The target is a bacterial CsbD family protein: MSNLGERIKGKAEEIYGDAKERLGDALDNEQMQAEGRATELKGEARQEAAKAAERLGGMADEAKGNLKQVAGDLLNNEQMQAEGIAEELKGEARRKANQ

The starting binder is a nanobody (VHH): QVQLVESGGGLVQAGGSLRLSCAASGFVDSIDIMAWFRRAPGKEREFVAAIELENDVPFYTDSVKGRFTISRDHAKNTVSLQMNSLRPEDTAVYYCAAVLKRTGLPRRGGFDYWGQGTRVTVSA

Predicted structure:
Amino acid sequence: MSNLGERIKGKAEEIYGDAKERLGDALDNEQMQAEGRATELKGEARQEAAKAAERLGGMADEAKGNLKQVAGDLLNNEQMQAEGIAEELKGEARRKANQ
Amino acid sequence: QVQLVESGGGLVQAGGSLRLSCAASGFVDSIDIMAWFRRAPGKEREFVAAIELENDVPFYTDSVKGRFTISRDHAKNTVSLQMNSLRPEDTAVYYCAAVLKRTGLPRRGGFDYWGQGTRVTVSA
């Protein structure tokens, strides 16, 4: 039970992180188009969102086709880190999620 | 291609509820994520909520968490946004948008398709 529960939680975190990464990419591109000439510096929020998405996404290493650059970052999902980063990203990724 | 049509907007008092719908037609199997954005008068368009369609994974901006729920009706290719506990600051034109699945080299260009928008007015 506990081992199965941990595996289900790990898979759910992986699915969530992968979806969040794809959403973040779409939002980032949309923000760049909408802000066109804006000189706004958006790098920090995007970088933190992308890092957390890679950690949360863990990586479908088995499906690897989508994640060619996730080398080395393994499944960054010491689950405690991933949860902390997810909460921080929700508060700090305002440019990606609140735009 | 893909066409998105919003409905469900209207006038409501603060504290009330509305349910927006976005019906997708055309190449709907190519859609990766559907999302809601809004534009309040005098402000930039902002992200509200999204749902990733393969696994029905929802996302929300912080200001709407706990109040808004995005969901999908697979039979109708429709995404809904249930908006509860509405506040005057939720007043905006709400747009449905869709991004297509990526099938090769990365492409830029944010969300690929947009609806015409539906107006939501929340009176104090």
């Amino acid at each position: 039970m506990s081992n199965l529960g941990e595996r289900i939680k790990g898979k759910a975190e992986e699915i969530y992180g992968d979806a969040k990464e794809r959403l973040g990419d779409a939002l980032d591109n949309e923000q760049m188009q909408a802000e066109g000439r804006a000189t706004e510096l958006k790098g920090e929020a995007r970088q933190e969102a992308a890092k957390a998405a890679e950690r949360l996404g863990g990586m479908a290493d088995e499906a690897k086709g989508n994640l060619k650059q996730v080398a080395g970052d393994l499944l960054n999902n010491e689950q405690m880190q991933a949860e902390g980063i997810a909460e921080e990203l929700k508060g700090e990724a305002r440019r990606k999620a609140n735009q | 291609q893909v066409q998105l049509v919003e409905s469900g907007g209207g006038l409501v008092q603060a504290g009330g509820s509305l349910r927006l719908s976005c019906a997708a037609s055309g190449f709907v199997d190519s859609i990766d994520i559907m999302a809601w954005f809004r534009r309040a008068p005098g402000k930039e368009r902002e992200f509200v909520a999204a749902i990733e369609l393969e696994n029905d994974v929802p996302f929300y901006t912080d200001s709407v968490k706990g109040r808004f729920t995005i969901s999908r009706d697979h039979a109708k290719n429709t995404v809904s946004l249930q908006m509860n506990s509405l506040r005057p600051e939720d007043t905006a034109v709400y747009y449905c948008a869709a991004v297509l699945k990526r099938t090769g080299l990365p492409r830029r260009g944010g969300f690929d398709y947009w609806g015409q928008g539906t107006r939501v007015t929340v009176s104090a």

The nanobody sits against a helical stretch of the target, where Ile15, Tyr16, Ala19, Leu23, Ala26 and Leu27 form a largely hydrophobic face. Target Arg22 makes salt bridges with binder Asp32 and Glu52, and target Glu30 pairs with binder Arg45. Residues are numbered sequentially along each chain, not by an antibody scheme.

All structures and mutation effects here come from computation, and none has been measured experimentally. Each variant is built on the current lead, the best design so far.

## Variant 1: Phe59→Thr

Phe59→Thr is predicted to make a worse binder. In CDR2, Phe59 lies across target Tyr16, Ala19, Lys20 and Leu23. With threonine, no reliable bound arrangement emerges, probably because a small polar side chain cannot cover the same surface.

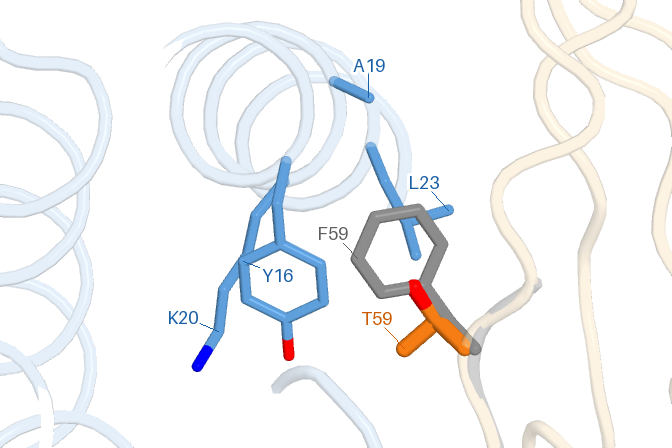
Phe59→Thr is overlaid on the earlier pose, with the old side chain gray, the new one orange, and target Tyr16, Ala19, Lys20 and Leu23 blue. The close-ups each come from a single predicted structure, whose polar contacts are dashed; a bond that most other predictions lack is treated as absent in the text.

## Variant 2: Phe59→Tyr

Variant Phe59→Tyr behaves in the model as a compromised binder. Tyrosine keeps the aromatic ring, yet the complex again cannot be placed with confidence. Its hydroxyl may be hard to accommodate against this mostly nonpolar patch. Phe59 stays.

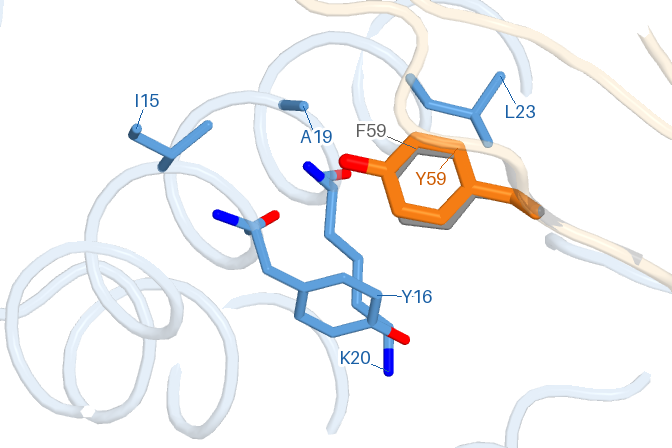
Phe59→Tyr is overlaid on the earlier pose beside target Ile15, Tyr16, Ala19, Lys20 and Leu23.

## Variant 3: Phe111→Tyr

Given Phe111→Tyr, the nanobody is expected to bind the target worse. Phe111, in CDR3, rests against target Ala26 and Glu30, and its backbone hydrogen-bonds to Glu30. The tyrosine variant has no dependable pose, which suggests that the added hydroxyl lacks room or a polar partner.

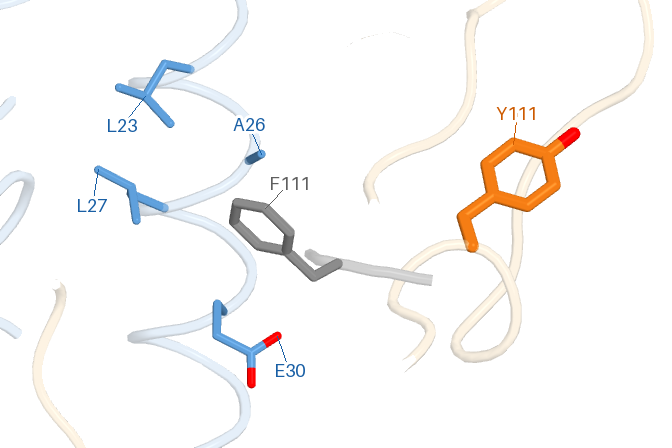
Phe111→Tyr is overlaid on the earlier pose beside target Leu23, Ala26, Leu27 and Glu30.

## Variant 4: Gly110→His

The Gly110→His variant is predicted to associate with the target about as readily as the current lead. Gly110 in CDR3 only grazes target Ala26, Asn29, Glu30 and Gln33, and histidine engages no more firmly. The pose shifts, separating the like charges of binder Glu44 and target Glu35 but breaking the backbone hydrogen bond from binder Phe111 to target Glu30. These effects may cancel, and glycine is kept.

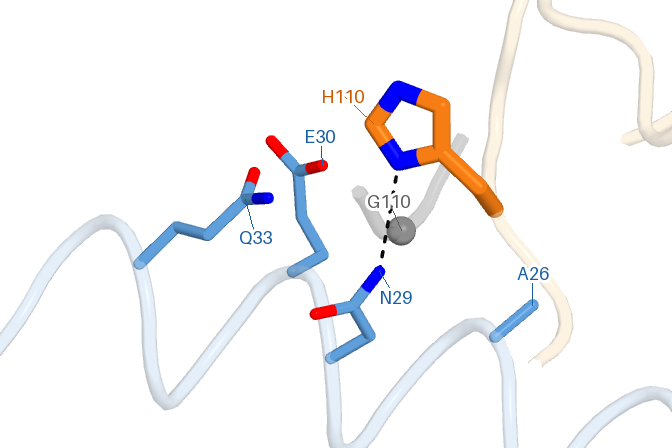
Gly110→His is shown with target Ala26, Asn29, Glu30 and Gln33.

## Variant 5: Ala50→Tyr

For Ala50→Tyr, the prediction is weaker binding. The methyl group of Ala50 in CDR2 sits against target Leu23. Tyrosine leaves no convincing complex, plausibly because its ring is too large for that space. The starting design remains the current lead.

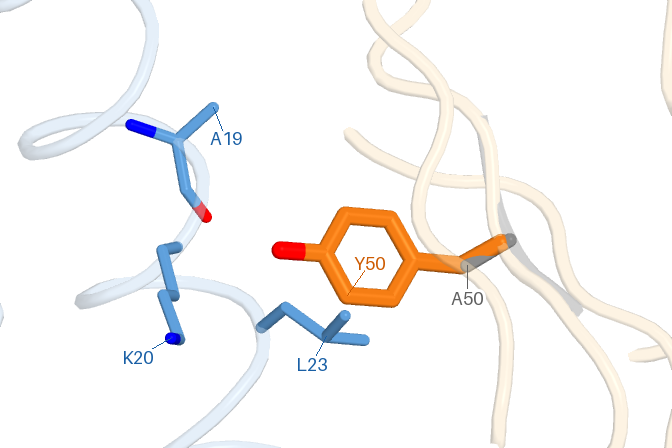
Ala50→Tyr is overlaid on the earlier pose beside target Ala19, Lys20 and Leu23.

## Variant 6: Thr103→Ile

Variant Thr103→Ile is modelled as a greatly improved binder. Neither residue at this CDR3 position makes a consistent contact with the target. Elsewhere, binder Arg107 gains a salt bridge with target Asp25, and binder Glu44 no longer sits near the like charge of target Glu35.

Isoleucine keeps threonine's branched shape while replacing the hydroxyl with hydrocarbon, so it may favor a different arrangement of the loop. Direct contacts do not explain the gain. The mutation is carried forward in the new lead.

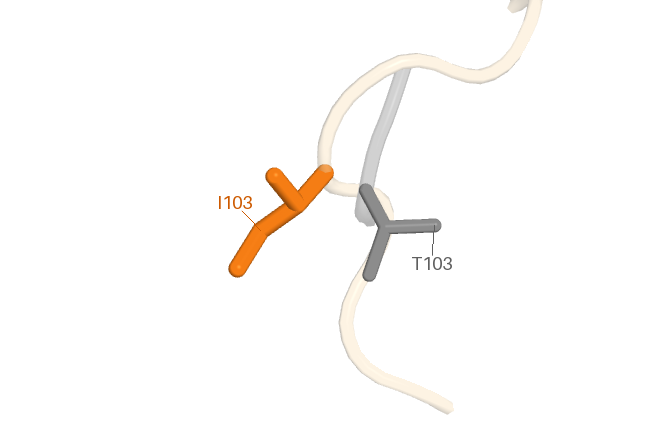
Thr103→Ile is shown with the old binder laid onto the new pose and no target residue near enough to draw.

## Variant 7: Gly110→Phe

If the current lead is given Gly110→Phe, its predicted binding weakens. In this lead, Gly110 makes a backbone-to-backbone hydrogen bond with target Ala26. Phenylalanine instead leans on target Asn29 in a shifted pose. Binder Arg108 and Gly109 gain hydrogen bonds to Asn29, but binder Arg107 loses both its packing and its salt bridge with target Asp25. The new contacts apparently fail to repay those displaced.

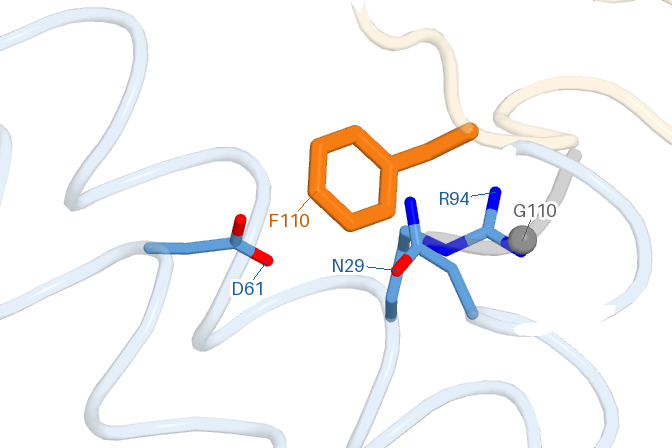
Gly110→Phe is shown with target Asn29, Asp61 and Arg94, the old binder laid onto the new pose.

## Variant 8: Val99→Leu

The Val99→Leu variant is expected to associate less readily than the current lead. Both side chains contact target Ala26 from CDR3, but with leucine the pose moves. The backbone of binder Gly109 gains a hydrogen bond to target Asn29 and binder Phe111 reaches target Leu23, while binder Val57 loses target Ala19. The longer side chain may nudge the nanobody into a poorer overall fit.

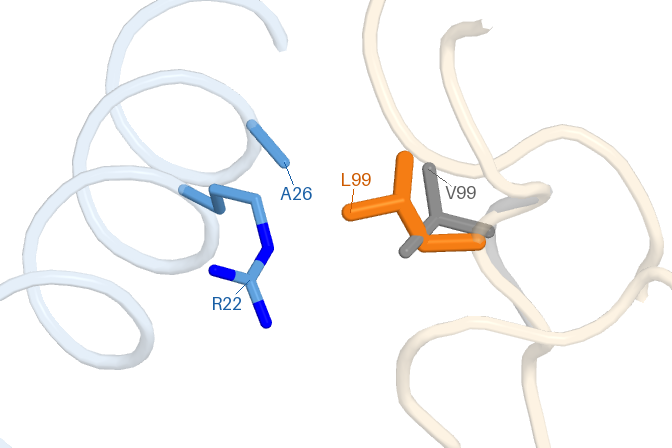
Val99→Leu is shown with target Arg22 and Ala26, the old binder laid onto the new pose.

## Variant 9: Arg107→Leu

Arg107→Leu is predicted to make a far worse binder. Arg107 in CDR3 lies against target Asp25 and forms a salt bridge with it, whereas the leucine variant finds no well-defined pose. A shorter, nonpolar side chain is probably a poor neighbor for aspartate, although this mutation cannot separate the loss of charge from the loss of reach.

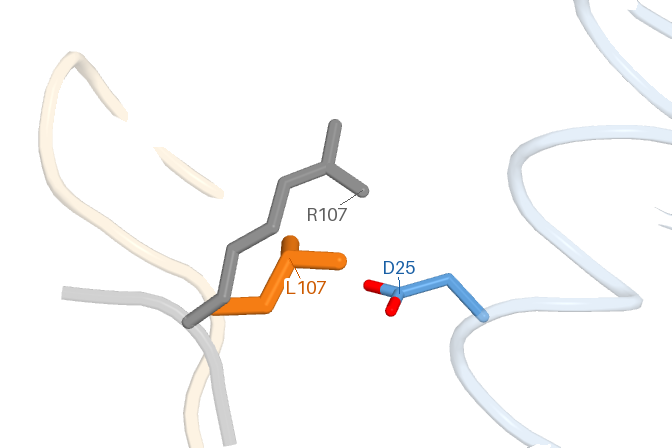
Arg107→Leu is overlaid on the earlier pose beside target Asp25.

## Variant 10: Asn55→His

Variant Asn55→His behaves in the model as an improved binder. This CDR2 position contacts target Ile15 before and after, and the flat histidine ring may offer that hydrophobic side chain a broader surface than the amide does. The gain comes despite the loss of the salt bridge between binder Arg107 and target Asp25, so that pairing appears dispensable. Asn55→His joins Thr103→Ile in the current lead.

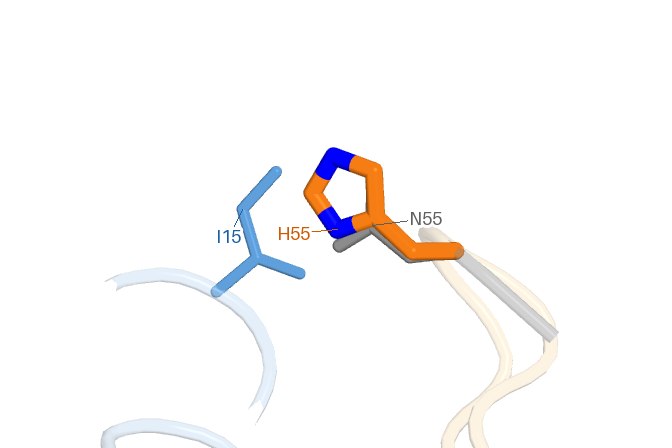
Asn55→His is shown with target Ile15.

## Variant 11: Ile33→Thr

Given Ile33→Thr, the nanobody is expected to bind about as well as before. Ile33 in CDR1 nestles against target Arg22 and Leu23, while the smaller threonine only brushes Leu23. The lost packing seems to contribute little, but with no gain the current lead keeps isoleucine.

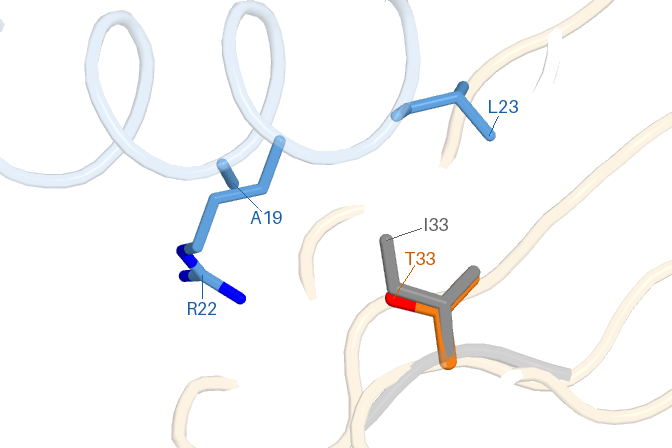
Ile33→Thr is shown with target Ala19, Arg22 and Leu23.

## Variant 12: Ile33→Arg

The Ile33→Arg variant is predicted to associate far less readily than the current lead. Arginine still touches target Arg22 and Leu23 and adds a hydrogen bond to the backbone of target Ala19, but it brings a positive charge close to Arg22. Binder Glu52 also loses its packing against Arg22, and binder Val99 loses target Ala26. Repulsion and bulk probably outweigh the new bond.

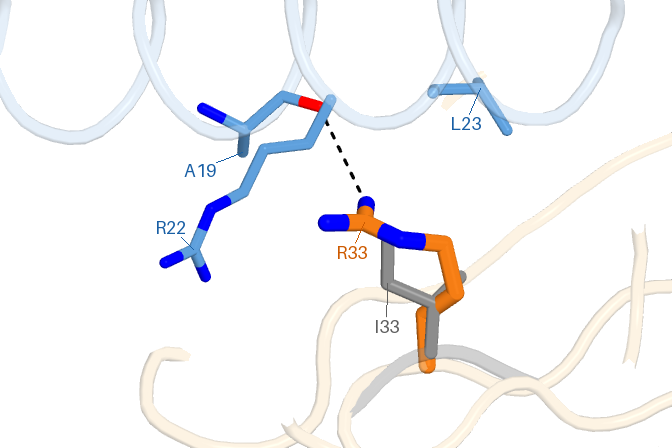
Ile33→Arg is shown with target Ala19, Arg22 and Leu23, the old binder laid onto the new pose.

## Variant 13: Gly109→Met

Gly109→Met is computed to be a neutral change. Gly109 in CDR3 makes only glancing contact with target Asp25 and Ala26. Methionine reaches target Asp28, and the salt bridge from binder Arg107 to target Asp25 returns. A nonpolar side chain may gain little from lying against aspartate, and the salt bridge again seems not to be decisive. The mutation is not retained.

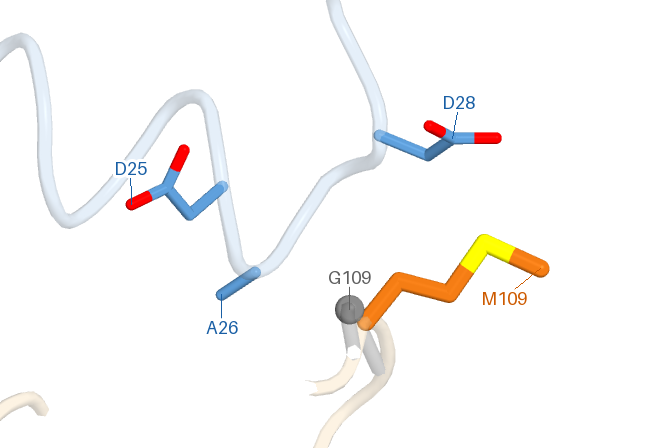
Gly109→Met is shown with target Asp25, Ala26 and Asp28.

## Variant 14: Ile33→Trp

Variant Ile33→Trp is modelled as a severely compromised binder. Tryptophan keeps the contact with target Leu23 but trades target Arg22 for Ala19, and binder Val99 again parts from target Ala26. Since threonine is tolerated while both arginine and uncharged tryptophan are costly, excess size is the simplest explanation at this position.

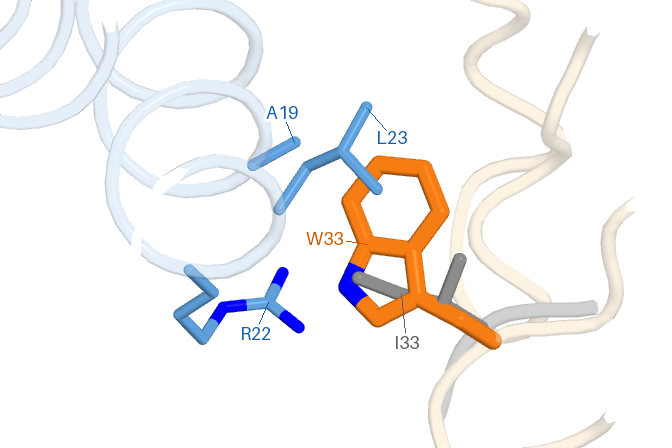
Ile33→Trp is shown with target Ala19, Arg22 and Leu23.

## Variant 15: Phe111→His

If the nanobody is given Phe111→His, it is expected to bind much worse. In the current lead, Phe111 covers target Ala26 and Leu27, and with histidine no trustworthy pose is found. Together with the tyrosine result, this suggests that these nonpolar residues prefer a ring without polar groups.

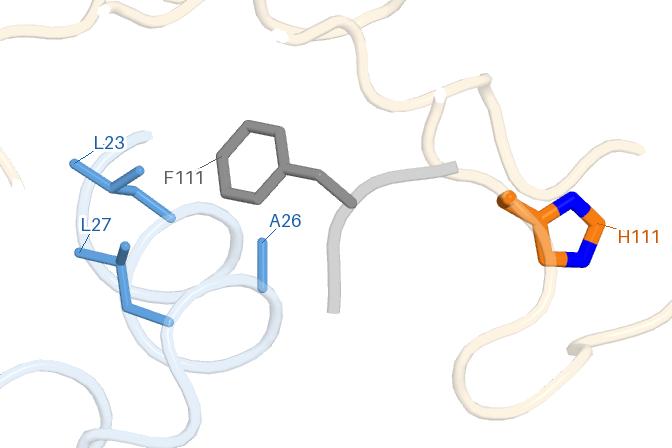
Phe111→His is overlaid on the earlier pose beside target Leu23, Ala26 and Leu27.

## Variant 16: Ala50→Tyr

The Ala50→Tyr variant, now built on the Asn55→His/Thr103→Ile background, is predicted to associate far less readily than the current lead. Binder Ala50 still abuts target Leu23, and tyrosine once more leaves the bound arrangement uncertain. The mutations elsewhere have apparently opened no room here.

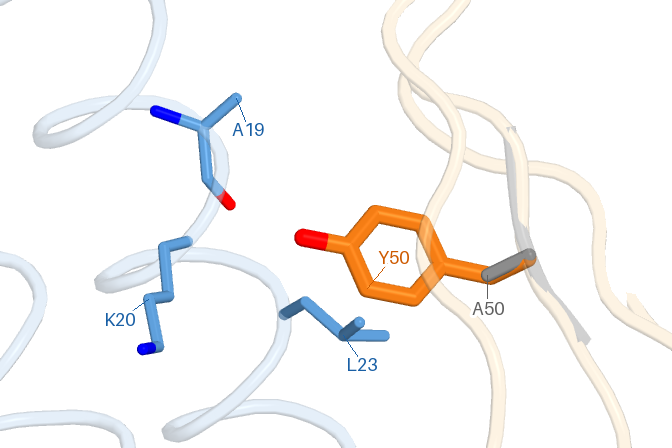
Ala50→Tyr is overlaid on the earlier pose beside target Ala19, Lys20 and Leu23.

## Variant 17: Asp32→Pro

For Asp32→Pro, the prediction is a worse binder. Asp32 in CDR1 forms a salt bridge with target Arg22, whereas proline has no lasting target contact. Binder Val99 also loses target Ala26. The missing charge is a likely cause, though proline's constrained backbone could contribute. Asp32 stays.

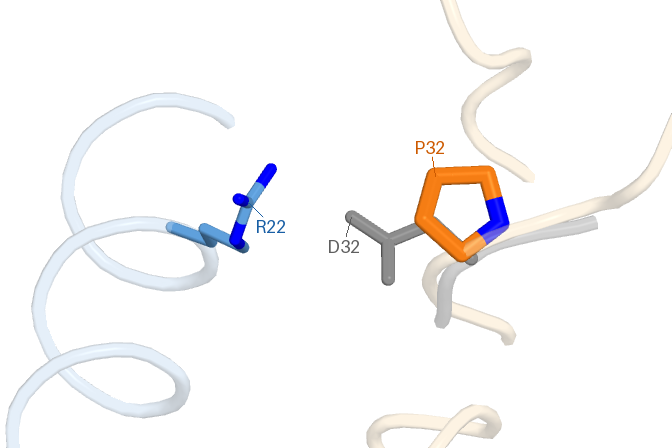
Asp32→Pro is shown with target Arg22.

## What the target wants

The best design overall is Asn55→His/Thr103→Ile. It is predicted to bind far better than the starting nanobody, with moderate confidence in the modelled interface.

Its sequence is: QVQLVESGGGLVQAGGSLRLSCAASGFVDSIDIMAWFRRAPGKEREFVAAIELEHDVPFYTDSVKGRFTISRDHAKNTVSLQMNSLRPEDTAVYYCAAVLKRIGLPRRGGFDYWGQGTRVTVSA

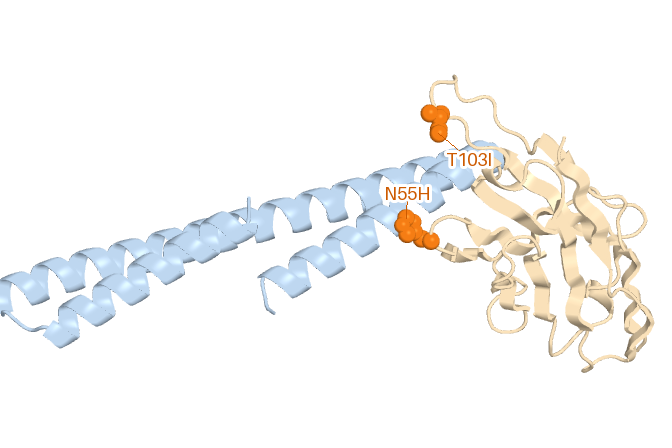
The whole final complex shows the target in pale blue and the binder in pale orange, with the Asn55→His/Thr103→Ile side chains as orange spheres.

The predictions favor close, mostly nonpolar cover of the target's helical face. Binder Phe59 spans target Tyr16, Ala19, Lys20 and Leu23, binder Phe111 covers target Ala26 and Leu27, and both positions prefer phenylalanine to the more polar replacements tried. Binder Val57 adds contact with target Tyr16 and Ala19, and framework Phe37 and Phe47 with target Leu27, though these positions are untested.

Around this core, the predictions favor histidine at binder position 55 against target Ile15 and arginine at 107 beside target Asp25, even without a salt bridge. Acidic binder Asp32 and Glu52 complement target Arg22, although only Asp32 is probed by mutation. Isoleucine at binder position 103 gives the largest predicted gain, apparently indirectly, so loop residues off the interface deserve attention too.

The predictions disfavor added bulk where the fit is already close. On the binder, they favor alanine over tyrosine at 50, isoleucine or threonine over arginine or tryptophan at 33, valine over leucine at 99, and glycine over phenylalanine at 110. Above all, they argue against polar groups on the core rings and large side chains crowding target Arg22 and Leu23.